The target is the outer-membrane lipoprotein LolB from Castellaniella.

Target sequence: MRLRHVWLTLVLAGLLAACAAPQRIGGAGPAFERQGRFAVNLQPAGAAPTAAQGGFSWRDDGRVLRLDLVSPLGSVLARIRVEPGRSELERADGSRESAPTPDDLLALVWGHPMPVSGLRRWIRGEAAPGLVVDAQRDAQDRLTALRQDGWEVSLSAYDAQGPGRVRLSRLDSQGQWRLQLIVDRP

Starting minibinder sequence: HRYTLEEIEEKLASLGREGALEFLRELASEYSTGERSVTVLAFSSREDFEAAKEAAFDSFDDDDDDDDDPQPAFFPVENDDGDSYYFALIVN

Predicted starting complex, target first:
């Protein structure tokens, strides 16, 4: 038996053990709840920008994400439910839309994809699955900045549950997309 | 609340500029309480309106963690006659 095959098997097993460090994929993490305020400023190339602010409620039980958005006047903007393989949005008038992913779903509503799939990890202070570029951490080894899936992510003002502030920005040939979350403090 | 943002936008589209401003002032009065105020801003140009959106976003994440920070709702109105008006409701 060639030593190369034994060595390759041991290296692969070691890589698999290293990759078995906790990875949190959408819908597989511990229960997580946040609420606070959001702001978005979306500037598609060649079109009028969209700006909105309001309140959010983020409830993730590890399988199902429920994201509620309300206007500054207190009216419902959207109730969003994300399940494995299916996402739904309900408006104040009871109309409903669905898509396989939450990012596609929000593209239907606001005319451009939103990074809800990535945000499901970033709001916890974690990278999403896949390639991470320029990750930065503070002295407590908490993630403060990264680039992932075309987004620049900034995380700060941590409490025991994760970052209290999340800033996301994307700039490409199709436009500029900026999002901010501020989590209510207990 | 009596109105969603979509209902407000639809109502504004059916009005002229002064009618829209009057409607928004009435709405702002209705939503104001002893602890919360809602005020109306009218912009003279699209440029001023877009600048206000930018400024509101830039000020959102200031270190002032005050629940009383203003929150705007922006209304770019193209009414049924094709006229364009720009308003905001500021919730304090």
């Amino acid at each position: 038996m060639r030593l190369r095959h034994v060595w390759l098997t041991l290296v692969l097993a070691g890589l698999l053990a290293a990759c078995a460090a906790p990875q949190r994929i959408g819908g597989a993490g511990p229960a997580f709840e946040r609420q606070g305020r959001f702001a978005v400023n979306l500037q598609p190339a060649g079109a009028a920008p969209t700006a909105a602010q309001g309140g959010f409620s983020w409830r993730d039980d590890g399988r199902v994400l429920r994201l509620d958005l309300v206007s500054p006047l207190g009216s419902v903007l959207a109730r969003i439910r994300v399940e494995p393989g299916r996402s739904e949005l309900e408006r104040a008038d009871g109309s409903r839309e669905s898509a396989p992913t939450p990012d596609d779903l929000l593209a239907l509503v606001w005319g451009h994809p939103m990074p809800v799939s990535g945000l499901r990890r970033w709001i916890r202070g974690e990278a999403a699955p896949g390639l991470v570029v320029d990750a930065q951490r503070d002295a407590q080894d908490r993630l403060t900045a990264l680039r992932q899936d075309g987004w620049e992510v900034s995380l700060s003002a941590y409490d025991a549950q994760g970052p209290g502030r999340v800033r996301l920005s994307r700039l490409d040939s199709q436009g500029q997309w900026r999002l901010q979350l501020i989590v209510d403090r207990p | 609340h009596r109105y969603t943002l979509e209902e407000i936008e639809e109502k504004l589209a059916s009005l002229g500029r002064e009618g829209a401003l009057e409607f928004l002032r009435e709405l702002a009065s209705e939503y104001s309480t002893g602890e919360r105020s809602v005020t109306v801003l009218a912009f003279s140009s699209r440029e001023d309106f877009e600048a206000a959106k930018e400024a509101a976003f830039d000020s959102f994440d200031d270190d002032d963690d005050d629940d009383d920070d203003p929150q705007p709702a922006f209304f770019p109105v193209e009414n049924d006659d094709g006229d364009s008006y720009y308003f905001a409701l500021i919730v304090n």

All structures and outcomes here are computed predictions, plausible but unverified by experiment.

Does Glu50→Ile + Glu54→Asn + Phe57→Ile + Asp58→Lys make the binder bind better? In its third helix, Glu50 grazes target Pro49, Glu54 hydrogen-bonds to target Asn41, and Glu54 and Asp58 form salt bridges with target Arg178. Phe57 lies against target strand residues Ala39 to Asn41 and Arg178 to Gln180.

Prediction: No, modelled binding is far worse, with no reliable bound arrangement. Losing an aromatic ring and two salt bridges could explain it, though no change is isolated. The starting design remains the template, the best so far and the basis for the next step.

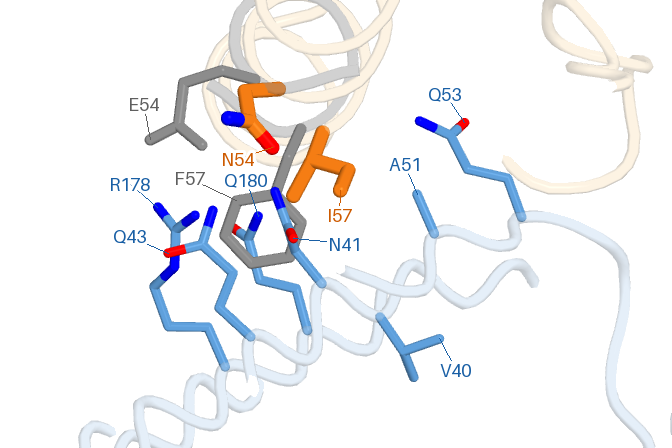
Phe57→Ile + Glu54→Asn overlaid on the earlier pose near target Asn41, Arg178 and Gln180, with old side chains gray, new ones orange and target residues blue. Dashes in these pictures mark polar contacts in a single prediction; the discussion ignores those that don't recur across predictions.

True or false: Gln71→Leu changes binding very little? Gln71, in the binder's second strand, rests against target Arg37 and Pro72.

Prediction: False; predicted binding deteriorates sharply, and the binder cannot be placed with confidence. The old contacts do not explain so large a loss.

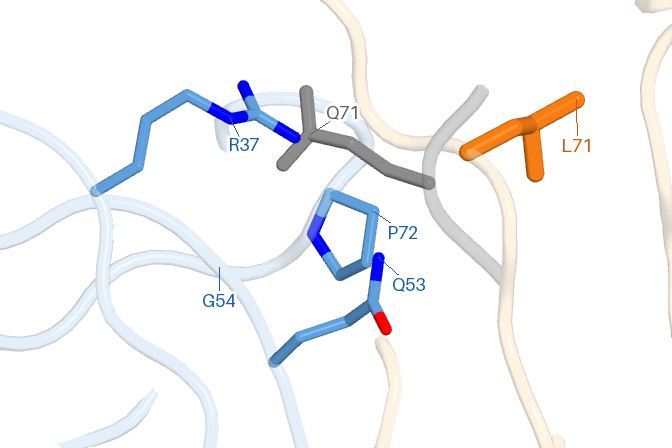
Gln71→Leu beside target Arg37, Gln53, Gly54 and Pro72.

Does Phe60→Leu make this a better binder? From a binder loop, Phe60 reaches target Arg37, Phe38, Ala39, Gln53, Gln180 and Ile182.

Prediction: No, a far worse one is expected, and no dependable complex emerges. Leucine is also hydrophobic, but probably cannot cover this broad patch as a flat ring does.

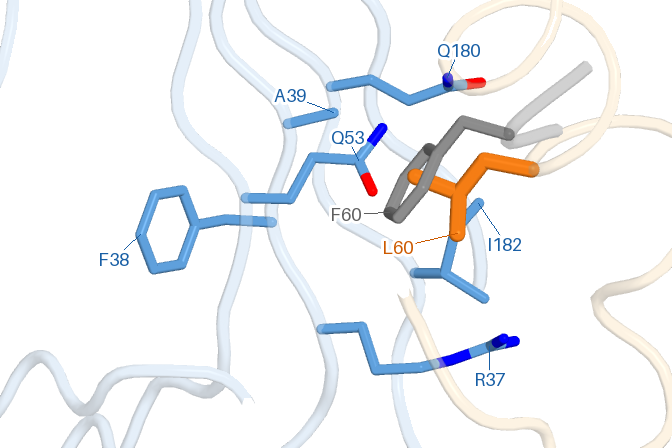
Phe60→Leu among target Arg37, Phe38, Ala39 and Ile182.

Is the Ala73→Met variant an improvement over the template? Ala73, in the binder's second strand, only just reaches target Pro72.

Prediction: Yes, an improvement in computed binding, and Met73 joins the template. It lies against target Pro72 and Leu73, so its longer nonpolar side chain probably covers this hydrophobic loop better. Binder Val91 also takes over from Leu89 against target Leu73, and binder Asp61 gains a salt bridge with target Arg165.

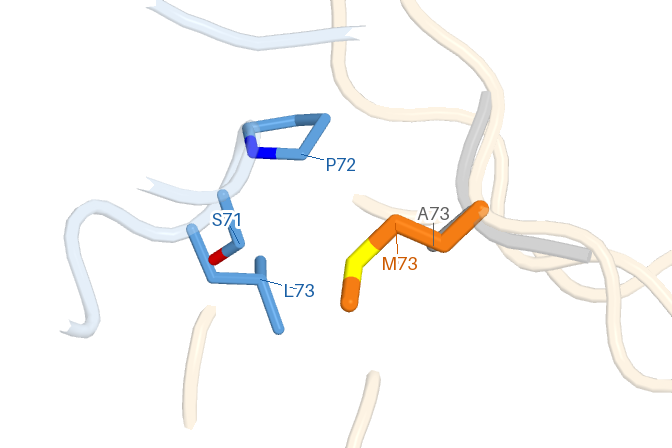
Ala73→Met beside target Ser71, Pro72 and Leu73.

What would you expect from Tyr3→His + Glu50→Ile + Asp66→Gln + Val91→Leu? Binder Tyr3 and Asp66 graze target Ser75 and Arg185, respectively. Glu50 touches target Pro49, and Val91 meets target Pro72 and Leu73.

Prediction: Expect weaker binding, so the template stands. Gln66 now brushes target Arg37, while the other three keep their partners. These contacts reveal neither the cause nor the change responsible.

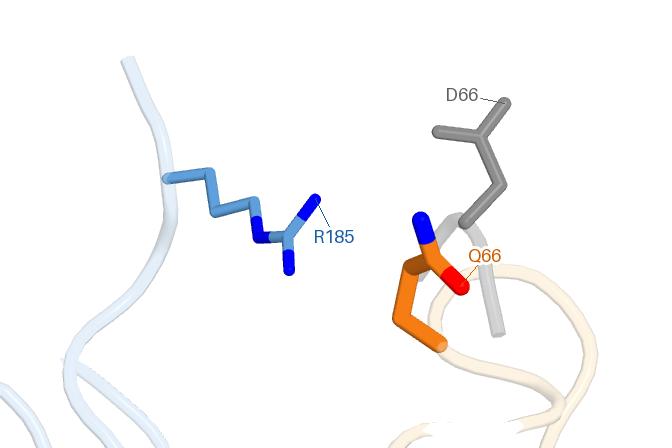
Asp66→Gln shown with target Arg185.

Is Asp61→Gly an upgrade or a downgrade? Asp61, in the binder loop after the third helix, forms salt bridges with target Arg165 and Arg167.

Prediction: An upgrade in modelled binding, and Gly61 is carried forward. Both salt bridges go, but the backbones of Gly61 and Phe60 now hydrogen-bond to target Arg165. Glycine's flexibility may let the loop settle into a fit worth more than the charge pairs.

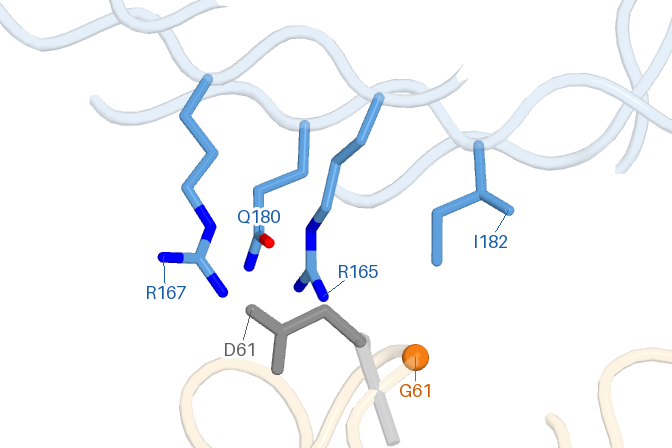
Asp61→Gly near target Arg165, Arg167 and Gln180.

Does Tyr31→Trp + Phe57→Trp + Gly61→Glu + Gln71→Leu improve binding? Binder Tyr31 touches target Leu73, Phe57 covers the patch around target Ala39, and Gly61 bonds to target Arg165. Gln71 now hydrogen-bonds to the backbone of target Gly54.

Prediction: No, computed binding is much worse, with no trustworthy placement. Tryptophan may be too bulky at position 57, but the step also removes the helpful glycine and repeats a change that did badly alone.

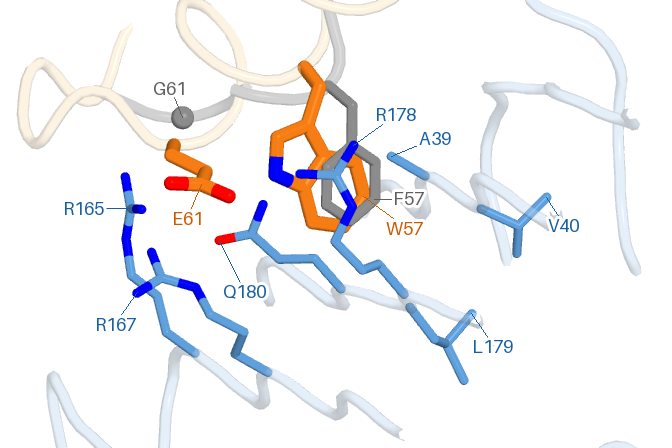
Phe57→Trp + Gly61→Glu near target Ala39, Arg165, Arg167 and Arg178.

True or false: Pro72→Ala makes little difference to binding? The binder's own Pro72, in its second strand, leans on target Gln53.

Prediction: True, as modelled, and the template keeps proline. The Ala72 backbone hydrogen-bonds to target Gln53, while binder Phe60 loses touch with that residue and Val91 with target Leu73. Gains and losses may cancel.

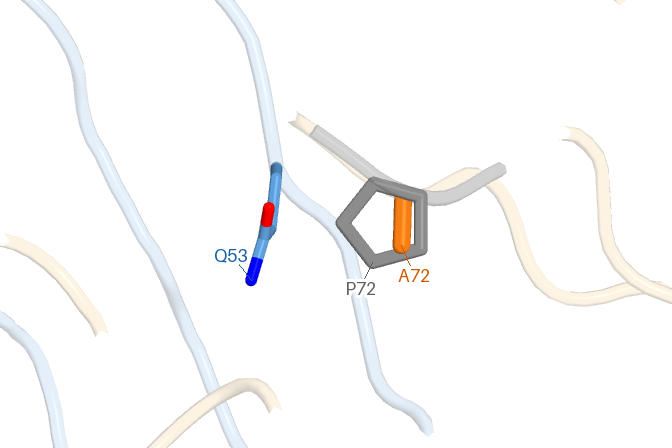
Binder Pro72→Ala beside target Gln53.

Does Glu6→Arg + Phe57→Tyr + Asp66→Trp + Phe74→Tyr make a better binder? Binder Glu6 sits near the similarly negative target Asp93, and Asp66 has no lasting contact. Phe57 spans the target's strands, and Phe74 touches target Ala51.

Prediction: No, expected binding is about the same, and nothing is adopted. Arg6 forms a salt bridge with target Asp93, Tyr57 hydrogen-bonds to the backbone of target Leu179, Trp66 meets target Ile182 and Arg185, and Tyr74 stays on target Ala51. Binder Lys53 and Asp69 lose their bonds to target Pro49 and Arg37, perhaps offsetting those gains.

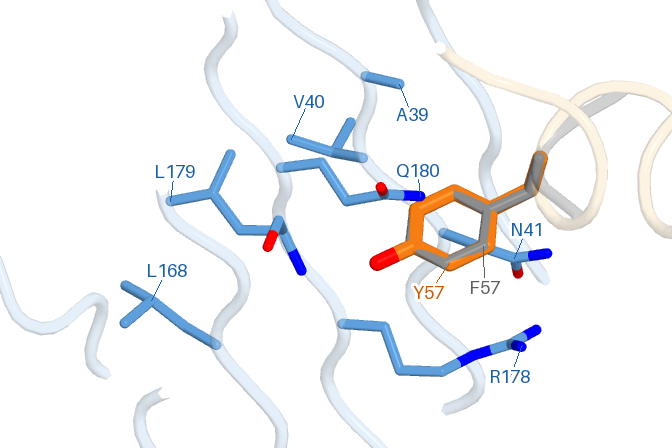
Phe57→Tyr among target Ala39, Asn41, Arg178 and Leu179.

Is Val38→Met an improvement over the template? Val38, in the binder's first strand, makes glancing contact with target Leu73.

Prediction: No, predicted binding is on par, and valine stays. Met38 rests more fully on target Leu73, but may add little because other binder residues already cover it.

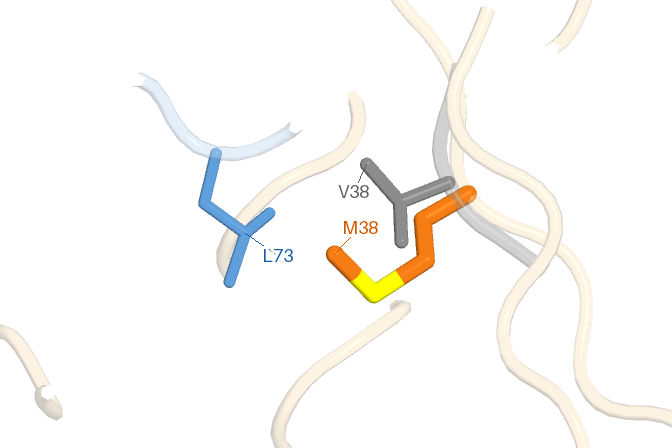
Val38→Met beside target Leu73.

What would you expect if Phe57→Leu were applied alone? The binder's ring contacts target Ala39, Val40, Asn41, Arg178, Leu179 and Gln180.

Prediction: Expect much weaker binding; no convincing complex forms. Since tyrosine is tolerated here in combination, this surface probably needs an aromatic ring of about phenylalanine's size.

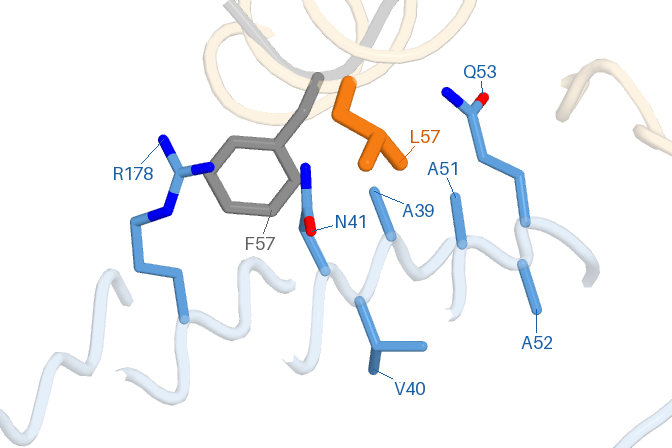
Phe57→Leu overlaid on the earlier pose, with target Ala39, Val40, Asn41 and Arg178.

Is Glu50→Lys + Phe57→Glu + Phe60→Tyr + Leu89→Ile an upgrade or a downgrade? Binder Glu50 and Leu89 skim target Pro49 and Leu73, respectively, while both phenylalanines press on the strands carrying target Ala39 and Gln180.

Prediction: A steep downgrade in modelled binding, leaving the binder's position uncertain. Replacing the ring at position 57 with a charge is a likely cause, though the effect of Tyr60 or the other changes cannot be separated.

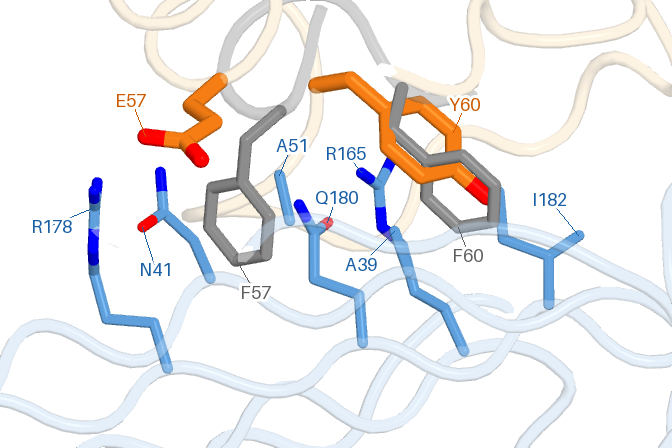
Phe57→Glu + Phe60→Tyr overlaid on the earlier pose, with target Ala39, Arg178, Gln180 and Ile182.

Does Pro70→Ala + Gln71→Phe + Pro72→Phe + Met73→Phe strengthen binding? Binder Pro70 grazes target Gln53, and binder Pro72 rests on it. Gln71 contacts target Gly54 and Pro72, while Met73 covers target Pro72 and Leu73.

Prediction: No, computed binding falls greatly, and the binder shifts. Phe71 and Phe72 both contact target Gln53, but Phe73 leaves the target loop for target Val11 and Ala52. The third helix loses hydrogen bonds to target Pro49 and Asn41. Three added rings may not fit the original arrangement, and new backbone bonds to target Gln53 and Ala51 apparently fail to compensate.

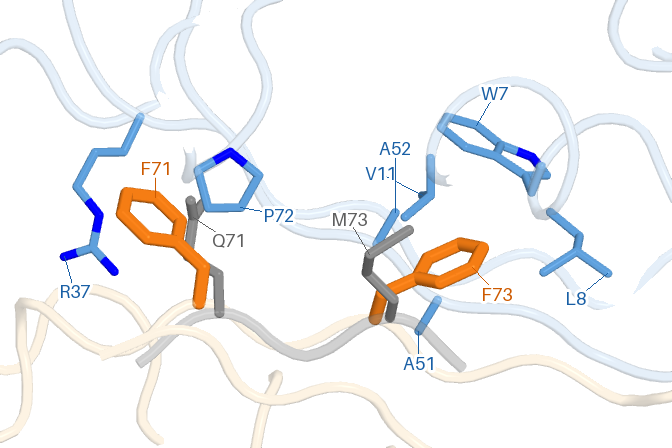
Gln71→Phe + Met73→Phe, with the old binder overlaid on the new pose, near target Val11, Arg37, Ala52 and Pro72.

True or false: Val91→Trp changes binding very little? Val91, in the binder's third strand, sits against target Pro72 and Leu73.

Prediction: False; expected binding deteriorates badly. Trp91 loses target Pro72 and hardly reaches target Leu73, suggesting that its large ring cannot settle where valine fits.

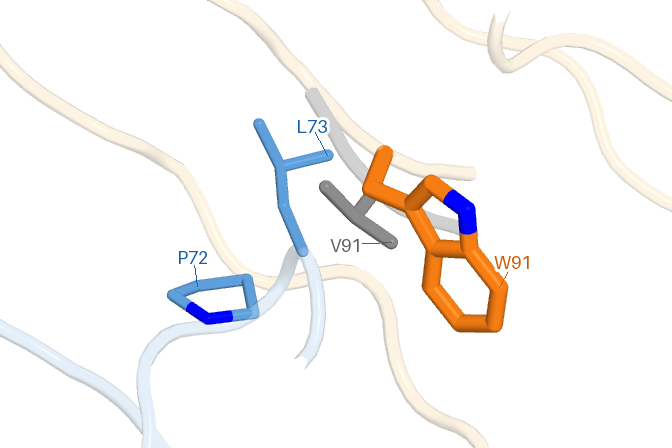
Val91→Trp beside target Pro72 and Leu73.

Does Tyr31→His + Lys53→Met + Pro70→Ala + Gln71→Leu make this a better binder? Binder Tyr31 touches target Leu73, and Pro70 skims target Gln53. Lys53 touches target Ala51 and hydrogen-bonds to the backbone of target Pro49, as Gln71 does to that of target Gly54.

Prediction: Yes, modelled binding improves, and all four changes enter the template. His31 keeps target Leu73, and Ala70 makes no stable contact. Met53 lies along target Pro49, Thr50 and Ala51, its backbone bonding to target Asn41, while Leu71 meets target Arg37, Gly54 and Pro72. Better nonpolar packing may outweigh the lost bonds from binder Glu54 to target Asn41 and from Asp58 to target Arg178. No single change can take the credit. Leu71 did badly alone in the starting design, so its effect appears to depend on its surroundings.

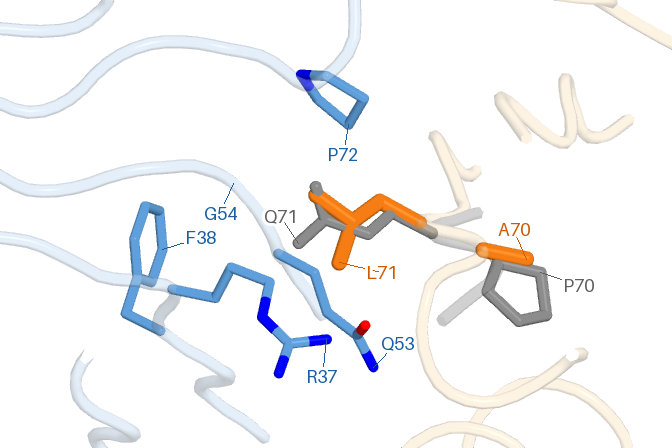
Gln71→Leu + Pro70→Ala near target Arg37, Gln53, Gly54 and Pro72.

The best design overall carries Tyr31→His + Lys53→Met + Asp61→Gly + Pro70→Ala + Gln71→Leu + Ala73→Met and is predicted to bind far better than the start.

Final sequence: HRYTLEEIEEKLASLGREGALEFLRELASEHSTGERSVTVLAFSSREDFEAAMEAAFDSFGDDDDDDDDALPMFFPVENDDGDSYYFALIVN

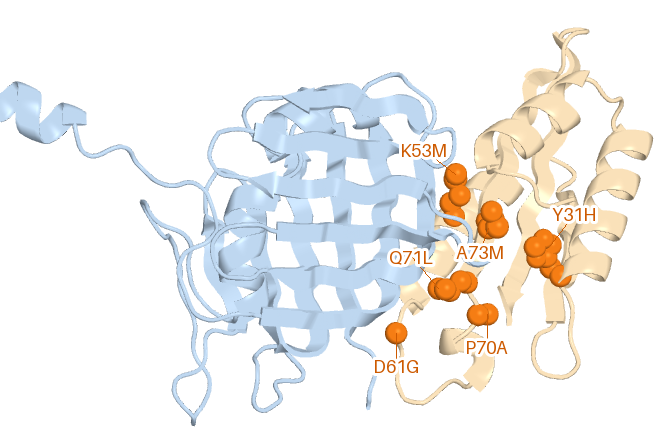
The whole final complex, with the target pale blue, the binder pale orange and side chains that differ from the start as orange spheres.

What does this target want from a binder? The predictions favor aromatic rings at binder positions 57 and 60, spread over the target strands around Ala39 and Gln180. Phenylalanine serves at both, and tyrosine appears acceptable at 57. Against the target's Pro72 and Leu73, they favor methionine at 73 and compact valine at 91. They also favor glycine at 61, near target Arg165, and nonpolar Met53 and Leu71 when combined with His31 and Ala70.

The predictions argue against leucine at 57 or 60, tryptophan at 91 and a run of added rings at 71 to 73. Binder Glu54 and Asp69 retain salt bridges with target Arg178 and Arg37, but close side-chain fit appears a better guide to predicted binding than extra charge pairs.